# Nanobody mutations against a bacterial pyridoxamine 5'-phosphate oxidase family protein

Target sequence: MTLKEYFTTTEGTAVLSTADREGNVNSAIYARPHVMDDGRLAFLMRERLSYANISSNPRAAYLFKENGPGYQGKRLILNKVDESDDQELVESLRRTSHGSKKGDDITRVVYFQVTKELPLVGSGE

Starting nanobody, numbered sequentially along its chain: QVQLVESGGGSVQPGESLRLSCQASGRGADFFMMAWYRQAPGKQRELVARITGVGFTKYGDSAWGRFTISRDNTRNTVYLQMTSLNVEDTAVYYCNGVGYRYSKGFEILDYWGRGTQVTVSS

In silico complex, binder last:
């Protein structure tokens, strides 16, 4: 199953972990990424601590736990490679919810390359 | 207190070059993003270029291909190398630094310099 198929068909809860230049870590809840045709992951990121961190340090980790009992899911090791503030693109990537809107903060599309794909539990190769 | 001080502005003829510098100083002057904006008389302020701490850049339409932004993180300094200047580039150029504070919560802090005049006239 490709990552695109996986994130299209699988629901769960996820954490994006980021760090500043000095290695001070932040973890925040993030929705499933959009998987691009070239294999990059796209996240909608508000101008908050996670975005400030990846502006100083492009490395990140994404931990995804599937709904249900047990510990099924994935760990993705990521590196930021691009971003866009095109608001038409941002809006095209929002997933429908019951009319919910983001806050007033600037939202950008942030692109990451996946450098490793690991199971949620088990050996890290 | 945080201060941003621009320098390098002045008067030049069309086709010439200028290099602007902006020195950031003060407690909390470690910005995750720095930028140059400009405002010509009677116009709204517009982005010229921005750069993150890891070097990702974006250029405004008017700067594309002619201007280069760079930063020296150890000196907390951002530069704008401007080439092939024309009369439409006449404006006050402002340095911008974006940082954050995490006290009772996360807060974006937006700092601006006082600006430096660039005048292009024949």
């Amino acid at each position: 199953m490709t990552l695109k198929e996986y994130f299209t068909t699988t629901e769960g809860t996820a954490v994006l972990s980021t760090a500043d230049r000095e290695g001070n870590v932040n973890s925040a809840i993030y929705a499933r990424p959009h998987v691009m045709d070239d294999g990059r992951l796209a996240f909608l990121m508000r101008e908050r601590l996670s975005y400030a961190n990846i502006s100083s340090n492009p490395r990140a980790a994404y931990l995804f736990k599937e709904n249900g009992p047990g510990y099924q899911g994935k760990r993705l090791i990521l590196n930021k490679v691009d971003e866009s503030d095109d608001q038409e693109l941002v809006e095209s990537l929002r997933r429908t919810s019951h009319g919910s809107k983001k806050g007033d903060d600037i939202t950008r599309v942030v692109y990451f390359q996946v450098t490793k794909e690991l199971p949620l539990v088990g050996s890290g190769e | 207190q945080v201060q941003l001080v621009e320098s390098g502005g002045g008067s030049v003829q069309p086709g010439e070059s200028l290099r602007l510098s902006c020195q950031a100083s003060g407690r909390g002057a470690d910005f995750f993003m720095m930028a140059w904006y400009r405002q010509a008389p009677g116009k709204q302020r517009e982005l010229v270029a921005r750069i993150t701490g890891v070097g990702f850049t974006k250029y405004g339409d008017s700067a594309w291909g002619r201007f280069t932004i760079s930063r020296d993180n150890t000196r907390n300094t951002v530069y704008l190398q401007m080439t092939s200047l024309n009369v439409e580039d006449t404006a006050v150029y402002y340095c911008n630094g974006v940082g954050y504070r995490y006290s009772k919560g996360f807060e974006i802090l937006d700092y601006w310099g006082r600006g430096t005049q660039v005048t292009v006239s024949s």

All structures and binding effects here come from computation rather than measurement.

## Variant 1

Problem: Binder Tyr100 rests against target Leu49 and Ala52, and binder Ile108 against target Glu47. What happens with phenylalanine in place of Tyr100 and threonine in place of Ile108?

Solution: Predicted binding is much weaker than at the start, and no reliable pose emerges. The lost tyrosine hydroxyl, the lost isoleucine bulk or both may matter.

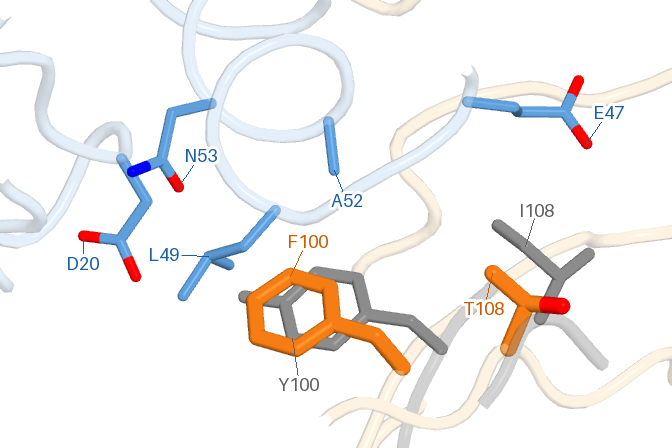
Phe100 and Thr108 (orange) overlay the old side chains (gray) near target Glu47, Leu49 and Ala52 (blue). Here and below, any dashes link polar atoms that lie close in one sampled model; a bond that most other predictions lack is treated as absent in the text.

## Variant 2

Problem: Binder Thr52 touches target Ser55, and binder Gly53 hydrogen-bonds to it, backbone to backbone. What do serine in place of Thr52 and glutamine in place of Gly53 do?

Solution: They make predicted binding much stronger, giving the best design so far. Both contacts survive, and Gln53 reaches target Arg21 and Ser56, hydrogen-bonding to the latter. Binder Lys58 switches its salt bridge from target Asp85 to Asp82. Glutamine's polar reach plausibly helps, though neither mutation is tested alone.

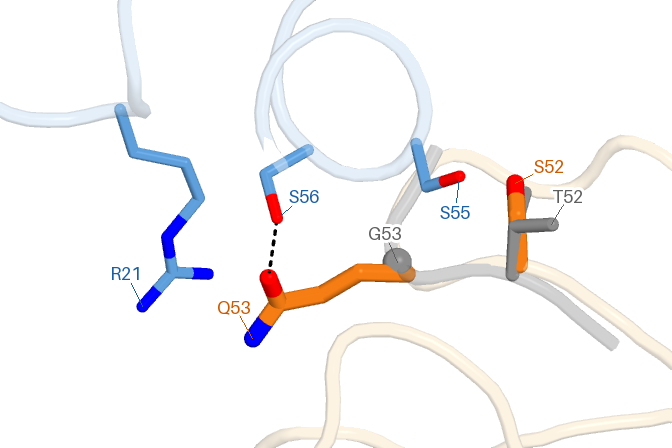
The new Ser52 and Gln53 appear with target Arg21, Ser55 and Ser56.

## Variant 3

Problem: Binder Phe31 has no steady target contact. What follows from leucine in place of Phe31?

Solution: Against the best design so far, predicted binding is much weaker. The binder cannot be placed confidently. Contacts do not explain this; the ring may support the CDR1 loop.

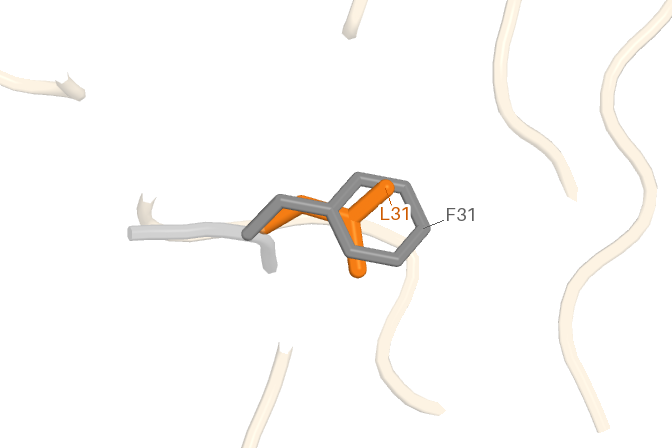
The new Leu31 is laid onto the earlier pose, with no target residue close enough to draw.

## Variant 4

Problem: Binder Ser52 touches target Ser55, while binder Phe56 lies against target Lys80 and Val81. How do glycine in place of Ser52 and tyrosine in place of Phe56 fare?

Solution: The pair gives much weaker predicted binding and no dependable pose. Glycine may loosen CDR2, or the added hydroxyl may fit poorly.

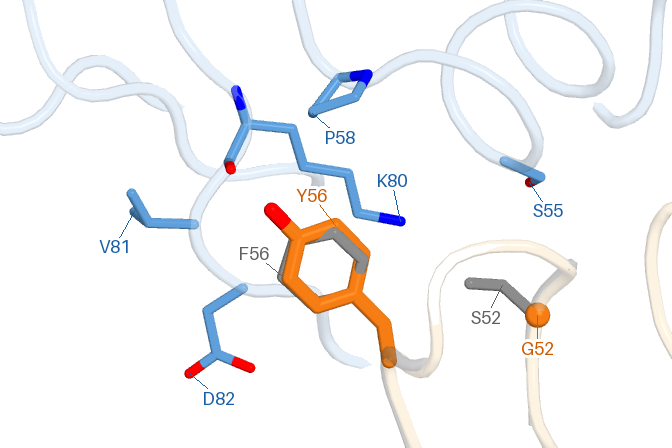
The new Gly52 and Tyr56 are laid onto the earlier pose near target Ser55, Lys80 and Val81.

## Variant 5

Problem: Binder Ala29 lacks steady contacts; binder Val54 touches target Ser56 and shares a backbone hydrogen bond with target Ser55. What about serine in place of Ala29 and alanine in place of Val54?

Solution: Predicted binding is stronger, and both mutations carry forward. Ser29 finds no steady partner, and Ala54 keeps valine's contacts. Binder Ser52 gains a hydrogen bond to target Ser55's backbone, and binder Phe56 reaches target Pro58. The smaller alanine may let CDR2 settle closer, although Ser29 could contribute.

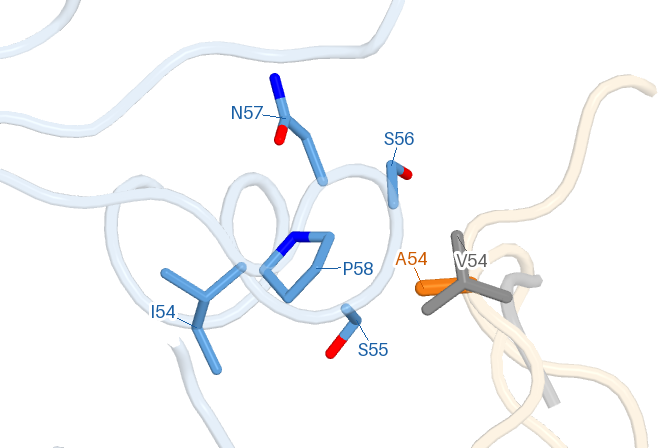
Alanine in place of Val54 is shown with target Ser55, Ser56 and Pro58.

## Variant 6

Problem: Binder Ser52 hydrogen-bonds to target Ser55, while binder Lys58 now has no steady partner. What comes of lysine in place of Ser52 and serine in place of Lys58?

Solution: Much weaker binding is predicted, with the pose uncertain. A long, charged lysine may not fit where serine sits, but the two effects cannot be separated.

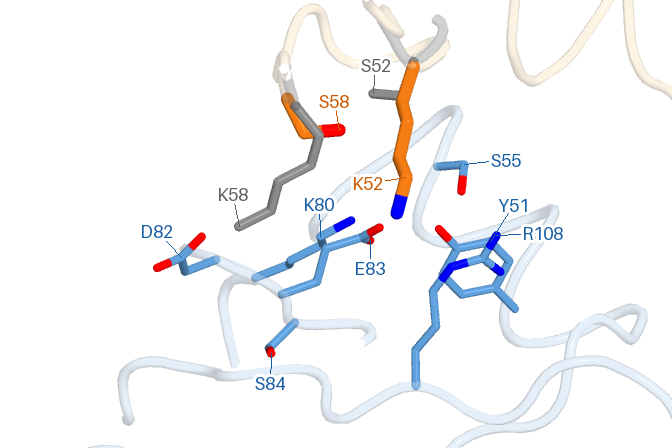
The new Lys52 and Ser58 are laid onto the earlier pose near target Ser55, Asp82 and Glu83.

## Variant 7

Problem: Binder Phe56 covers target Pro58, Lys80 and Val81; binder Phe106 covers target Arg48 and Leu49. What happens with threonine in place of Phe56 and tyrosine in place of Phe106?

Solution: Predicted binding becomes much weaker, and no convincing pose remains. Both mutations add polarity, which may disturb nonpolar packing at either patch.

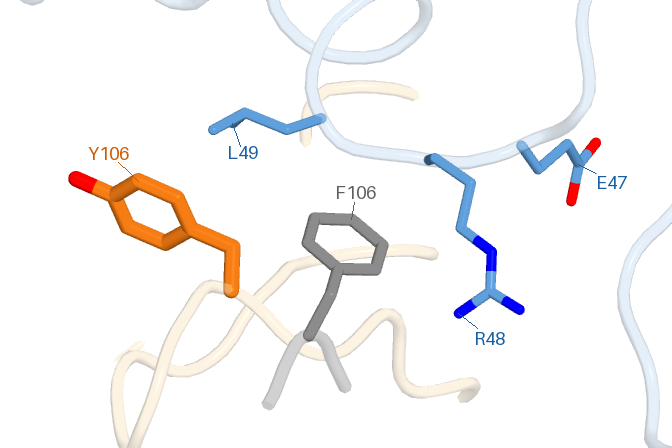
Tyrosine in place of Phe106 appears beside target Glu47, Arg48 and Leu49.

## Variant 8

Problem: Binder Phe32 sits on target Tyr51, Ala52 and Ser55, and binder Phe56 on target Pro58, Lys80 and Val81. How do valine in place of Phe32 and leucine in place of Phe56 compare?

Solution: Predicted binding is much weaker. The pose changes, leaving Val32 on target Ser55 and Leu56 on target Arg48. Hydrophobicity alone apparently cannot replace both flat rings.

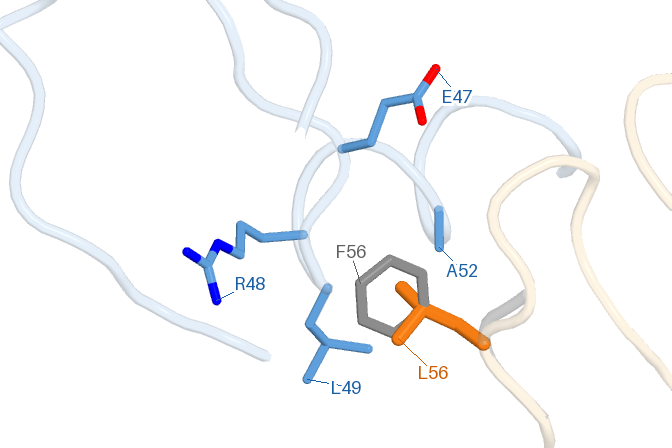
Leucine in place of Phe56 appears near target Arg48 and Leu49, with the old binder laid onto the new pose.

## Variant 9

Problem: Binder Ser52 and Ala54 hydrogen-bond to target Ser55's backbone. What do methionine in place of Ser52 and isoleucine in place of Ala54 change?

Solution: They leave predicted binding much weaker. Met52 reaches target Tyr51 but loses the hydrogen bond, and Ile54 reaches target Pro58. Binder Met33 and Phe56 lose those same partners, suggesting that the added bulk displaces useful neighbours.

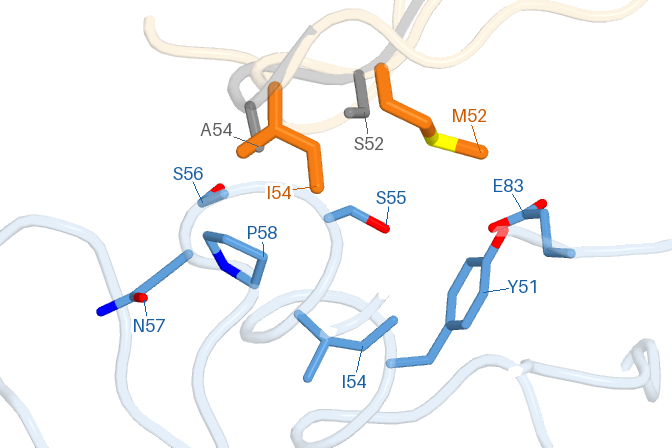
The new Met52 and Ile54 are shown with target Tyr51, Ser55 and Pro58.

## Variant 10

Problem: Binder Phe32 contacts target Tyr51, Ala52 and Ser55; binder Phe106 contacts target Arg48 and Leu49. What does tyrosine in place of each do?

Solution: Predicted binding is weaker. Tyr32 hydrogen-bonds to target Glu47 but leaves target Tyr51, and Tyr106 leaves target Leu49. The new bond seemingly fails to repay the lost packing.

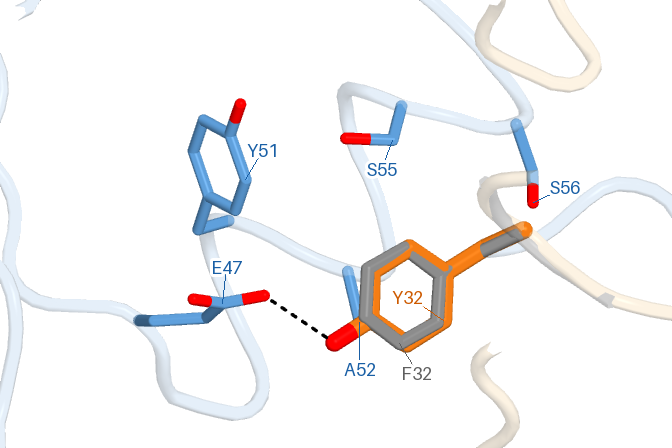
Tyrosine in place of Phe32 appears with target Glu47, Tyr51 and Ala52.

## Variant 11

Problem: Binder Asp110 makes no lasting target contact. What results from arginine in place of Asp110?

Solution: Stronger binding is predicted, making this the best design so far. Arg110 forms a salt bridge with target Glu47. A long, positive side chain probably suits this acidic neighbour better than a short, negative one.

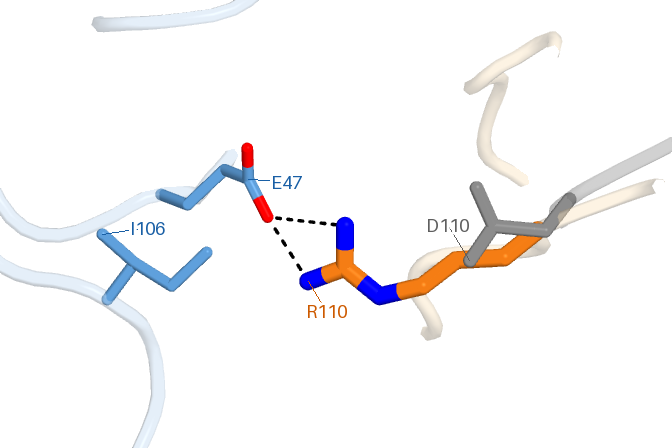
Arginine in place of Asp110 is shown with target Glu47 and Ile106.

## Variant 12

Problem: Binder Phe32 spans target Tyr51, Ala52 and Ser55, and binder Ser52 hydrogen-bonds to the last. What about leucine in place of Phe32 and valine in place of Ser52?

Solution: Predicted binding turns much weaker. Leu32 retains only target Ala52, Val52 touches target Ser55 without the hydrogen bond, and binder Gln53 loses its bond to target Ser56. Either mutation could be responsible.

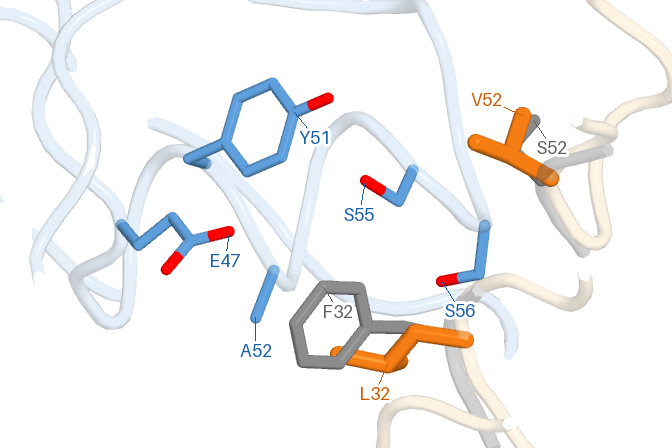
The new Leu32 and Val52 appear with target Tyr51, Ala52 and Ser55.

## Variant 13

Problem: Binder Phe32 and Met33 both lean on target Tyr51. How do tyrosine in place of Phe32 and glycine in place of Met33 fare?

Solution: The result is much weaker predicted binding, without a trustworthy pose. Since variant 10 keeps a pose with Tyr32, glycine may add harm by removing packing or loosening CDR1.

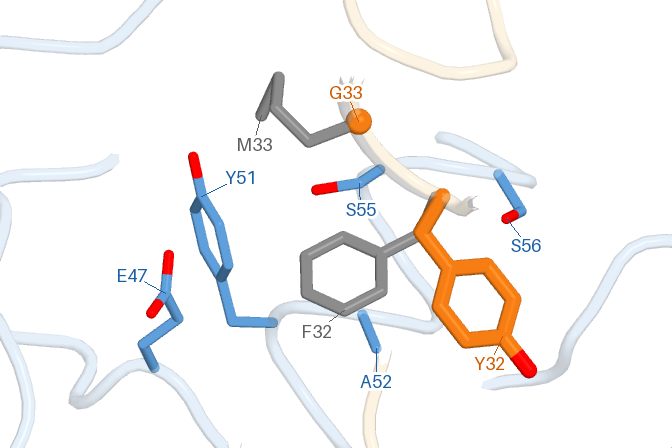
The new Tyr32 and Gly33 are laid onto the earlier pose near target Tyr51, Ala52 and Ser55.

## Variant 14

Problem: Binder Arg50 forms salt bridges with target Glu83 and Asp85, near the target's like-charged Arg108. Binder Phe106 touches target Arg48 and Leu49. What follows from asparagine in place of Arg50 and leucine in place of Phe106?

Solution: Predicted binding is much weaker. Asn50 has no steady contact, while Leu106 keeps both partners. Binder Ile108 leaves target Glu47. The lost salt bridges are the likelier cause, even though binder Lys58 picks up target Asp85.

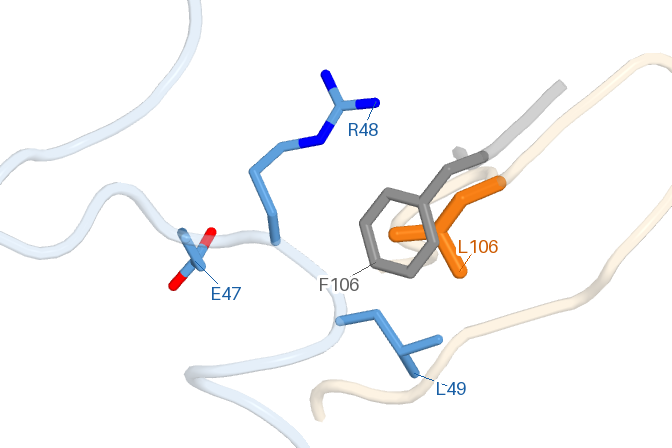
Leucine in place of Phe106 is shown with target Glu47, Arg48 and Leu49.

## Variant 15

Problem: Binder Tyr102 rests on target Leu49. What does histidine in place of Tyr102 do?

Solution: Predicted binding is essentially unchanged, so tyrosine stays. His102 only grazes target Leu49, suggesting that this contact contributes little.

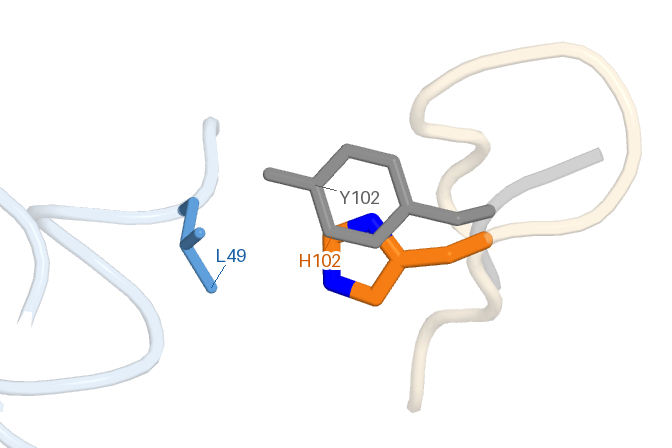
Histidine in place of Tyr102 appears beside target Leu49.

## Variant 16

Problem: Binder Phe32 meets target Tyr51, Ala52 and Ser55; binder Phe56 meets target Pro58, Lys80 and Val81. What happens with tyrosine in place of Phe32 and serine in place of Phe56?

Solution: Weaker binding is predicted. Tyr32 keeps all three partners and hydrogen-bonds to target Glu47, but Ser56 merely brushes target Lys80. The missing ring at 56 is the likelier cost.

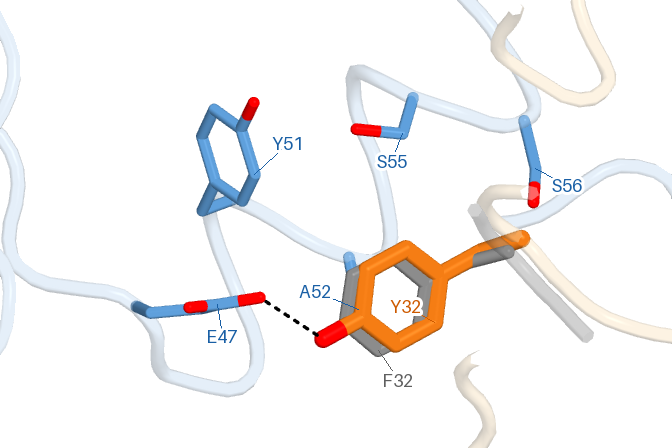
Tyrosine in place of Phe32 is shown with target Glu47, Tyr51 and Ser55.

## Variant 17

Problem: Binder Phe32 lies across target Tyr51, Ala52 and Ser55. What does leucine in place of Phe32 do alone?

Solution: It makes predicted binding much weaker. Leu32 holds only target Ala52, binder Met33 leaves target Tyr51, and binder Ser52 and Gln53 each lose a hydrogen bond. The ring probably helps position CDR2, and its loss could suffice to explain variant 12.

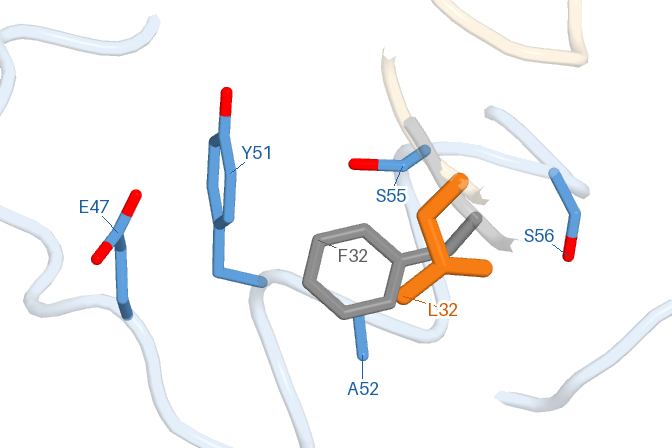
Leucine in place of Phe32 appears with target Tyr51, Ala52 and Ser55.

## What the target wants from a binder

The best design overall is variant 11: QVQLVESGGGSVQPGESLRLSCQASGRGSDFFMMAWYRQAPGKQRELVARISQAGFTKYGDSAWGRFTISRDNTRNTVYLQMTSLNVEDTAVYYCNGVGYRYSKGFEILRYWGRGTQVTVSS

It carries the new Ser29, Ser52, Gln53, Ala54 and Arg110, and its predicted binding is much stronger than the starting nanobody's.

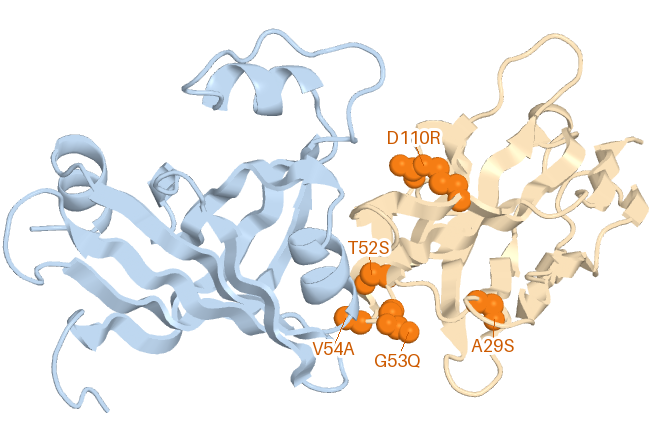
The final complex shows the target in pale blue, the binder in pale orange and mutated side chains as orange spheres.

The predictions favor phenylalanine at binder position 32, beside Met33, against the target helix bearing Tyr51, Ala52 and Ser55. In CDR2 they favor small Ser52 and Ala54 around a longer, polar Gln53, together hydrogen-bonding to target Ser55 and Ser56. Binder Phe56 suits target Pro58, Lys80 and Val81, while binder Tyr100 and Phe106 cover target Leu49. Arginines suit the acidic patches: binder position 50 for target Glu83 and Asp85, and 110 for target Glu47. Of these preferences, only Phe32 and Arg110 rest on single mutations.

The predictions disfavor leucine at binder position 31 or 32 and, on evidence from paired mutations, bulk at 52 and 54, glycine at 33 or 52, loss of the charge at 50, and replacement of Phe56 or Phe106. Position 102 tolerates histidine.